# Designing a minibinder for the repressor DicA

How does a small helical protein hold on to a surface where charged and oily side chains sit close together? Charged groups give up their water reluctantly, while nonpolar ones are readily buried, and a binder has to accommodate both. That is the problem posed by this site on the transcriptional repressor DicA from Coriobacteriia.

The target sequence, which may be one domain of the protein: MNGKLMKERRKELGMTQMDLAVRMGVQLSNVSSWERGARTASVPNLRKLAGILGVSMEELLADEPETAAV

The starting design, a 93-residue minibinder: SRRLINEAFTELERFSRSVIELVKYGNEGQSHLILDDFAESLQSVGVSKKIVKKILKYAKKMVKVYFKTGDKKKLKKVLNEAKEFAKELLKNN

The two are predicted to dock like this:
Amino acid sequence: MNGKLMKERRKELGMTQMDLAVRMGVQLSNVSSWERGARTASVPNLRKLAGILGVSMEELLADEPETAAV
Amino acid sequence: SRRLINEAFTELERFSRSVIELVKYGNEGQSHLILDDFAESLQSVGVSKKIVKKILKYAKKMVKVYFKTGDKKKLKKVLNEAKEFAKELLKNN
């Protein structure tokens, strides 16, 4: 998943990782791992992320791998 | 540059809120998660890794002060110190 896009959009909304975790009903470690690219969110969680962050699921699944930016 | 200083200030303020929320909803053992997020955020806006490491000393102090005291005024004082320090380090970029 595109964890950098997730982080950029979260920050644009003025949200912390904990804010997002609370809204998602998940743990802080889940949000952290998704944004770092250590794990990929499940399809239900990707759908929630898309809605909260104001992005499409296609944008979250785009070909920009978590390690592409050095 | 002035833009880099402003972006660093924005990230420091977000981190300060992360510390408050970590005390409210989490625990001190999770502080590495918000420290890692903060460090990556500074790098993504263009702060060098060397400067990020120096700013992180203040970020860790913010965590320790707020977990020890629960005092938002003391947290704000350290936040303002961190901002002044970041400004000094970044004005030559």

Every structure and binding outcome here is a computational prediction, not a measurement.

The binder meets DicA with its first two helices. Helix 1 runs past the target's Lys11, Thr16, Met18, Asp19 and Val22, while helix 2 faces its Lys7, Arg10, Gln17, Leu28 and Ser29. Each mutant is made from, and compared with, the best design so far, which we call the template.

1. S18F puts a phenylalanine in helix 1, where the binder's Ser18 only grazes DicA's Thr16. The mutation is worth a look because it is predicted to impair binding severely. No reliable bound arrangement emerges, so there are no new contacts to inspect. A plausible reading is that this spot lies too close to the target to accommodate a ring. The starting design remains the template.

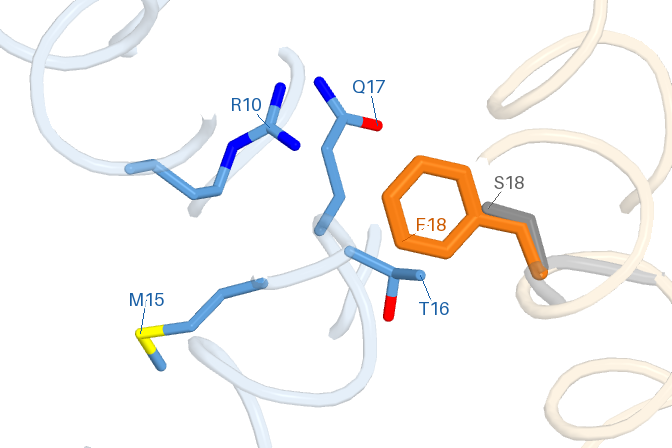
S18F is overlaid on the template's pose near target Arg10, Met15, Thr16 and Gln17, with the old side chain in gray, the new one in orange and target residues in blue. The close-ups each come from a single predicted structure, whose polar contacts are dashed; the text goes by what most predictions agree on, which may be fewer bonds.

2. R14N replaces a helix 1 arginine that rests against target Lys11 and hydrogen-bonds to its backbone, while holding a positive charge near both Lys11 and Arg10. The R14N variant is predicted to bind about equally well. Asn14 just brushes target Thr16, and the binder's Ser41 gains a hydrogen bond to Lys11. Meanwhile, the binder's Arg17 stops touching Thr16, and its Asp37 loses a hydrogen bond to target Gln17. Relief from repulsion may offset the lost contacts. The template keeps Arg14.

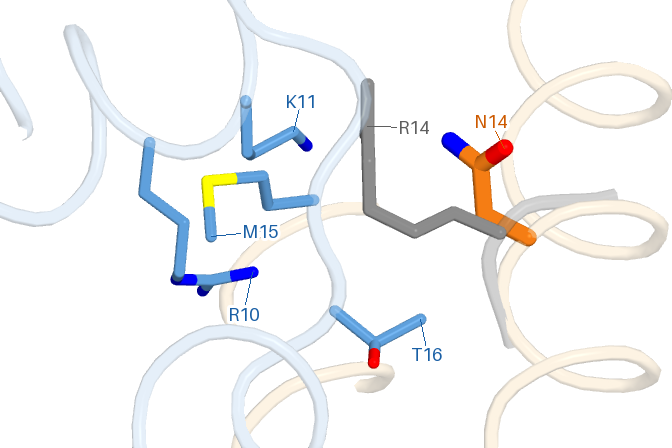
R14N is shown with target Arg10, Lys11, Met15 and Thr16.

3. E40W exchanges the binder's Glu40, a helix 2 residue salt-bridged to target Lys7, for tryptophan. With this mutation, binding is expected to fall far below the template's. The mutant cannot be placed on DicA with confidence. Tryptophan removes a complementary charge and adds considerable bulk, and either could be responsible. It is not kept.

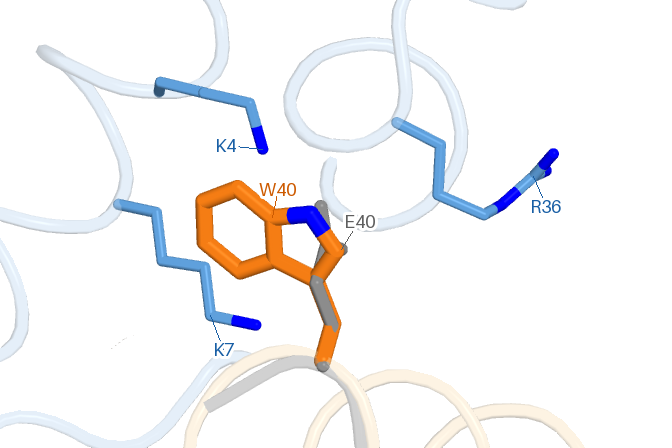
E40W is laid onto the template's pose beside target Lys4, Lys7 and Arg36.

4. E40Y replaces the same glutamate, the partner of target Lys7, with tyrosine. This likely makes for a much looser binder, according to the prediction. Again there is no dependable model of the complex. A hydroxyl on the ring apparently cannot stand in for a carboxylate beside this basic patch, and Glu40 stays.

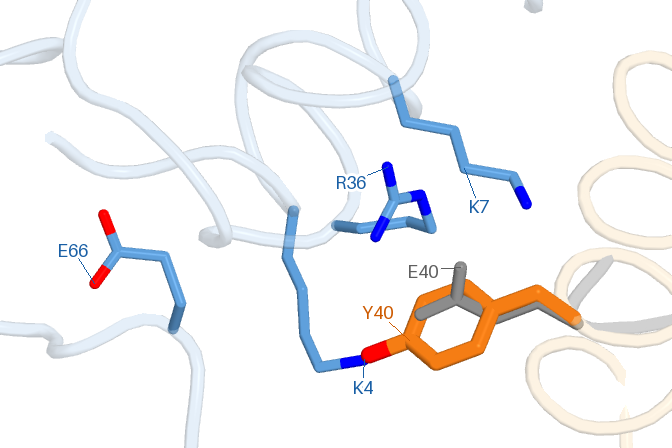
E40Y is laid onto the template's pose beside target Lys4, Lys7, Arg36 and Glu66.

5. D37S alters a busy position in helix 2. The binder's Asp37 forms salt bridges with target Lys7 and Arg10 and both touches and hydrogen-bonds to Gln17, though it also sits near the target's negative Glu35. Against DicA, the variant is predicted to perform far worse than the template. It finds no convincing bound position. Serine is short and neutral, so the loss of two charge pairs probably outweighs any relief from Glu35. The template is unchanged.

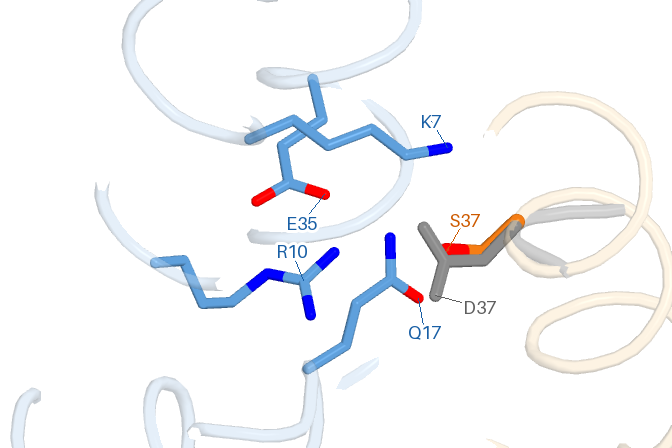
D37S is superimposed on the template's pose with target Lys7, Arg10, Gln17 and Glu35.

6. E21L swaps an acid for a leucine in helix 1. The binder's Glu21 hydrogen-bonds to target Thr16 and lies against Thr16 and Met18, close to the like charge of Asp19. When it comes to E21L, predicted binding gets much better. Leu21 nestles against target Met18 and Val22. Nearby, the binder's Ser18 now hydrogen-bonds to Thr16, its Arg14 moves from the backbone of target Lys11 to that of Gly14 and away from Arg10, and its Glu11 loses a salt bridge to Lys11. The likely benefit is twofold: an acid no longer faces an acid, and a nonpolar patch gains a nonpolar partner. This mutant becomes the template.

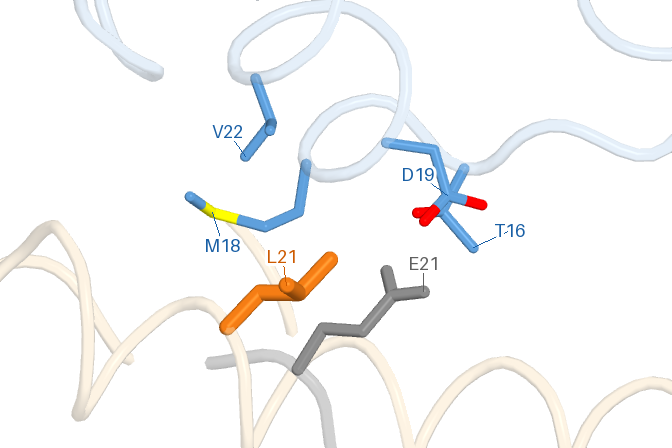
E21L is shown with target Thr16, Met18, Asp19 and Val22.

7. I51D introduces a charge in helix 3, where the binder's Ile51 has no lasting contact with DicA. It deserves a look because it sharply impairs modelled binding. The complex is no longer predicted with confidence, and the interface contacts do not explain why. An indirect effect through the binder's own structure is possible. The mutant is set aside.

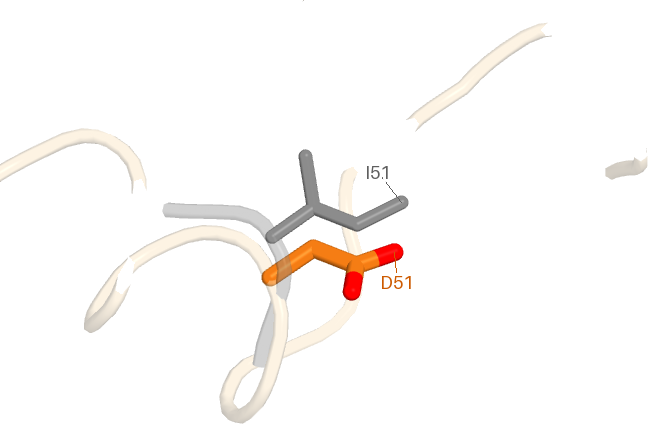
I51D is shown with no target residue near enough to draw.

8. L33R places arginine in helix 2, where the binder's Leu33 leans on target Leu28 and Ser29. The L33R variant probably binds far worse, going by the prediction. No trustworthy docking results. Leucine against leucine is a natural nonpolar pairing, and a long, charged side chain may be costly to fit into the same space. Leu33 is retained.

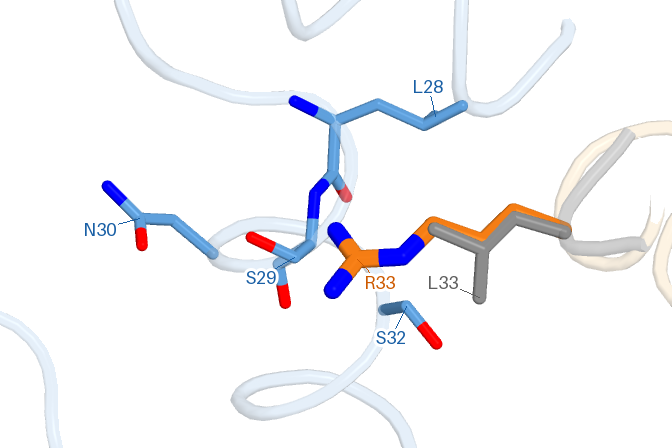
L33R is overlaid on the template's pose near target Leu28, Ser29, Asn30 and Ser32.

9. N27Q lengthens the binder's Asn27, which sits in the loop between helices 1 and 2 and makes no consistent contact with the target. Once this mutation is made, binding is expected to increase over the template's. The new glutamine lies against DicA's own Gln27 and hydrogen-bonds to the backbone of target Leu28. The binder's Gln30 joins in, touching Leu28 and hydrogen-bonding to target Gln27 and the Ser29 backbone, although the binder's Ile34 loses its packing against Met18. One extra methylene seems to bring the amide within reach of DicA. N27Q joins E21L in the template.

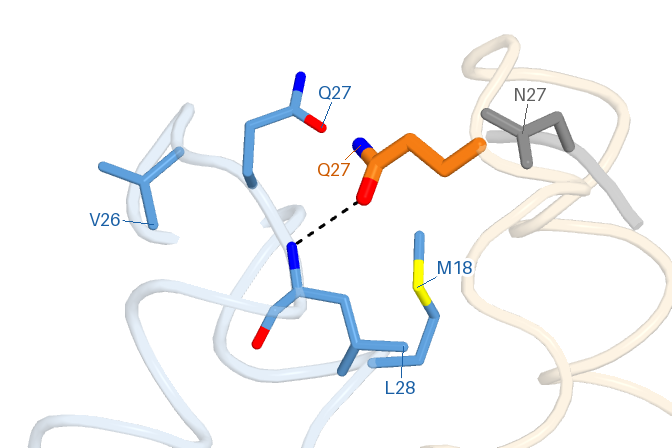
N27Q is shown with target Met18, Val26, Gln27 and Leu28.

10. S18T+L22Y enlarges two helix 1 residues. The binder's Ser18 and Leu22 both touch target Met18, and the serine also hydrogen-bonds to Thr16. The pair is predicted to make a much looser binder. Its position on DicA is left unresolved. Crowding around Met18 is a reasonable guess, but the blame cannot be assigned to either mutation. Neither is carried forward.

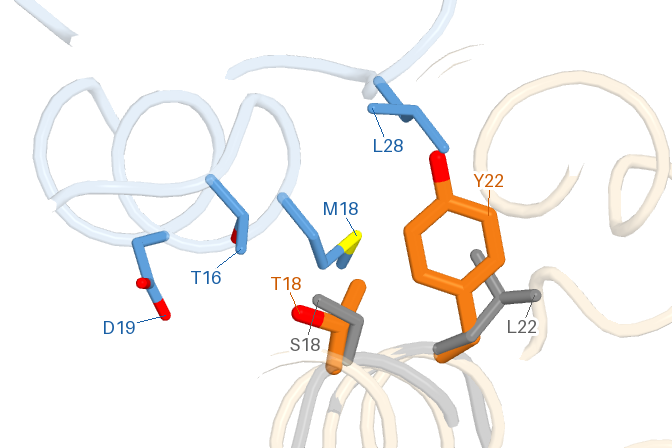
S18T+L22Y is laid onto the template's pose with target Thr16, Met18, Asp19 and Leu28.

11. L33S+D37E changes two helix 2 residues. In the current template, Leu33 touches target Leu28, Ser29 and Ser32, while Asp37 pairs with Arg10, rests on Gln17 and hydrogen-bonds to its backbone. Against DicA, this variant is computed to perform far worse. Ser33 reaches only Leu28, whereas Glu37 keeps the aspartate's contacts and adds target Thr16. Elsewhere, the binder's Glu40, by now paired with target Lys11, switches to Lys7, and its Ser18 leaves Met18. Lost packing at position 33 is a natural suspect, but the longer acid could also be shifting the interface. The template stands.

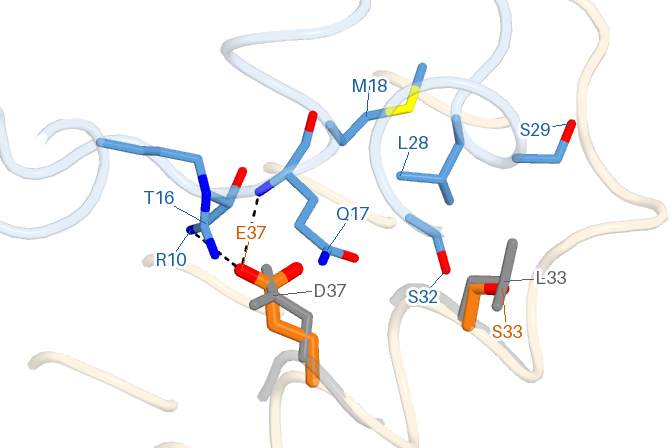
L33S+D37E is shown with target Arg10, Thr16, Gln17, Met18, Leu28, Ser29 and Ser32.

12. E40D+I51D shortens the helix 2 acid that pairs with target Lys11 and again replaces Ile51, off the interface in helix 3. Now, with this pair, predicted binding gets better. Asp40 forms salt bridges with both Lys7 and Lys11 of DicA, while Asp51 has no steady partner there. The shorter acid may sit better between the lysines, but E40D is not tested alone and cannot take sole credit. Nor do the contacts explain why I51D is tolerated here after faring so badly in an earlier template. Both mutations are carried forward.

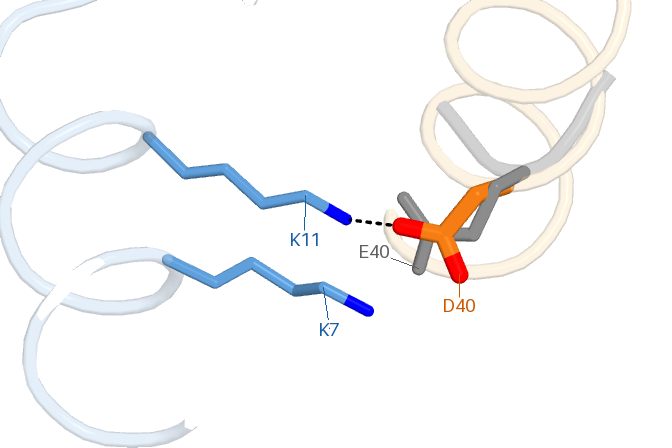
E40D is shown with target Lys7 and Lys11.

13. Q27S+I34L combines a loop mutation with one in helix 2. The binder's Gln27 touches target Gln27 and hydrogen-bonds to the Leu28 backbone, while its Ile34 only skims target Met18 and Leu28. The combination merits a look because it is predicted to impair binding. Leu34 reaches Met18, but Ser27 makes no lasting contact. The binder's Gln30 also loses its packing against Leu28 and its bond to the Ser29 backbone, and its Tyr25 slips off Met18. The loop's weakened grip probably matters, though the two mutations are not separated. Neither is kept.

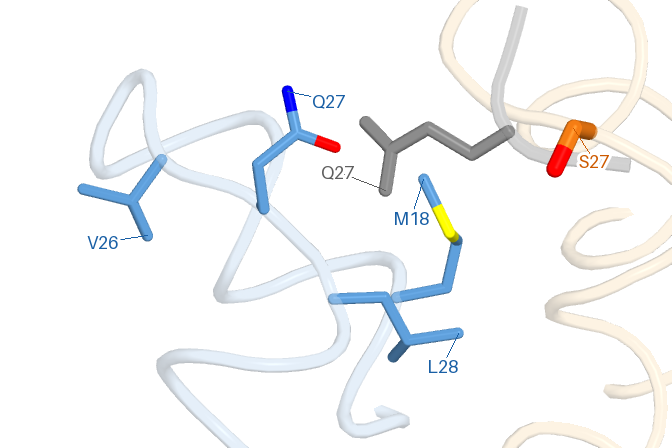
Q27S is shown with target Met18, Val26, Gln27 and Leu28.

14. S18M puts methionine in place of the helix 1 serine that hydrogen-bonds to target Thr16 and touches Met18. The S18M variant is expected to bind far worse. No clear binding mode survives. Methionine is flexible, yet like phenylalanine it is larger than serine and lacks a hydroxyl. Together with the threonine double mutant, this suggests that there is little spare room here. Ser18 remains.

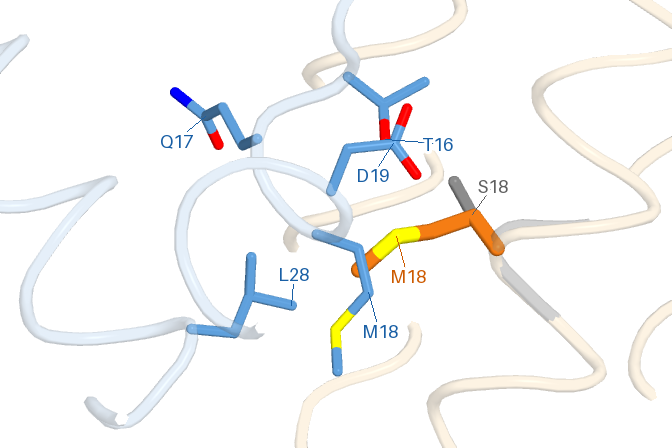
S18M is superimposed on the template's pose near target Thr16, Gln17, Met18, Asp19 and Leu28.

15. L22F brings an aromatic ring to helix 1, where the binder's Leu22 sits against target Met18. Once the ring is in place, binding is expected to decrease relative to the template. Phe22 touches both Met18 and Leu28 of DicA, and the binder's Ile34 gains contact with Met18. However, its Tyr25 loses Met18, and its Gln27 and Gln30 lose hydrogen bonds to the target's Leu28 backbone and Gln27, respectively. The added bulk seems to win packing at its neighbors' expense, so the template keeps Leu22.

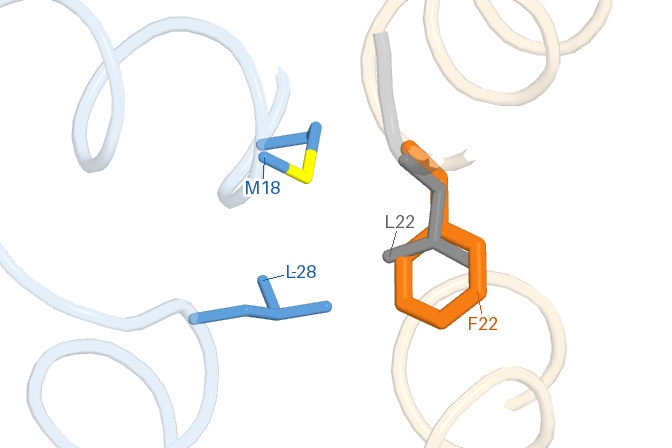
L22F is shown with target Met18 and Leu28.

16. D40W replaces the helix 2 aspartate that bridges target Lys7 and Lys11. Against DicA, the D40W variant is predicted to perform worse than the template. Trp40 lies along both lysines, but the salt bridges are gone. As with the earlier aromatics at this position, a ring appears to be a poor trade for a negative charge. Asp40 stays.

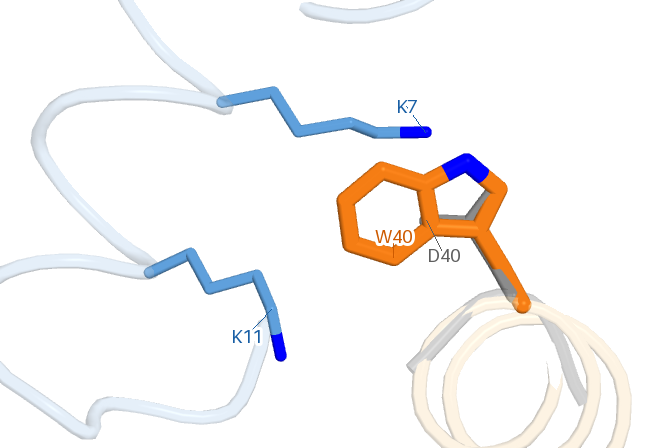
D40W is shown with target Lys7 and Lys11.

The best design in the series is mutant 12, which carries E21L+N27Q+E40D+I51D. It is predicted to bind far better than the starting design, and its interface is modelled with confidence.

Its sequence: SRRLINEAFTELERFSRSVILLVKYGQEGQSHLILDDFADSLQSVGVSKKDVKKILKYAKKMVKVYFKTGDKKKLKKVLNEAKEFAKELLKNN

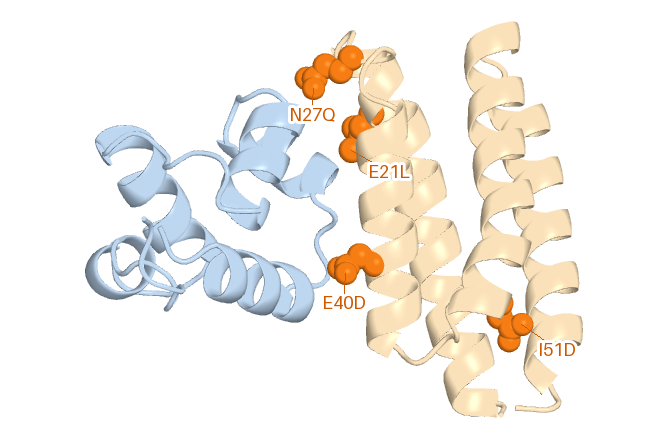
The whole final complex is shown with DicA in pale blue, the binder in pale orange and the side chains that differ from the start as orange spheres.

So what does DicA want from a binder? Over its nonpolar patch, the predictions favor hydrophobic side chains that fit without crowding. The binder's Leu21, Leu22 and Tyr25 surround target Met18, with Tyr25 also covering Val22, and its Leu33 lies across target Leu28, Ser29 and Ser32. Opposite the basic patch they favor acids: the binder's Asp37 for target Arg10, and its Asp40 for Lys7 and Lys11.

Polar side chains do best when their length suits the gap. That means a small serine at binder position 18, bonded to target Thr16, and a glutamine at position 27, which works with the binder's Gln30 to hold the target from Gln27 to Ser29. The binder's Arg17 and Ser44 add contacts to target Asp19 and Lys11, though neither is tested by mutation, and its Arg14 appears replaceable by asparagine, at least in the starting design.

The predictions argue against an acid at binder position 21, extra bulk at 18 or 22, arginine at 33, and the loss of negative charge at 37 or 40. They also caution against judging a larger side chain by its new contacts alone, since it may displace a salt bridge or hydrogen bond that is worth more.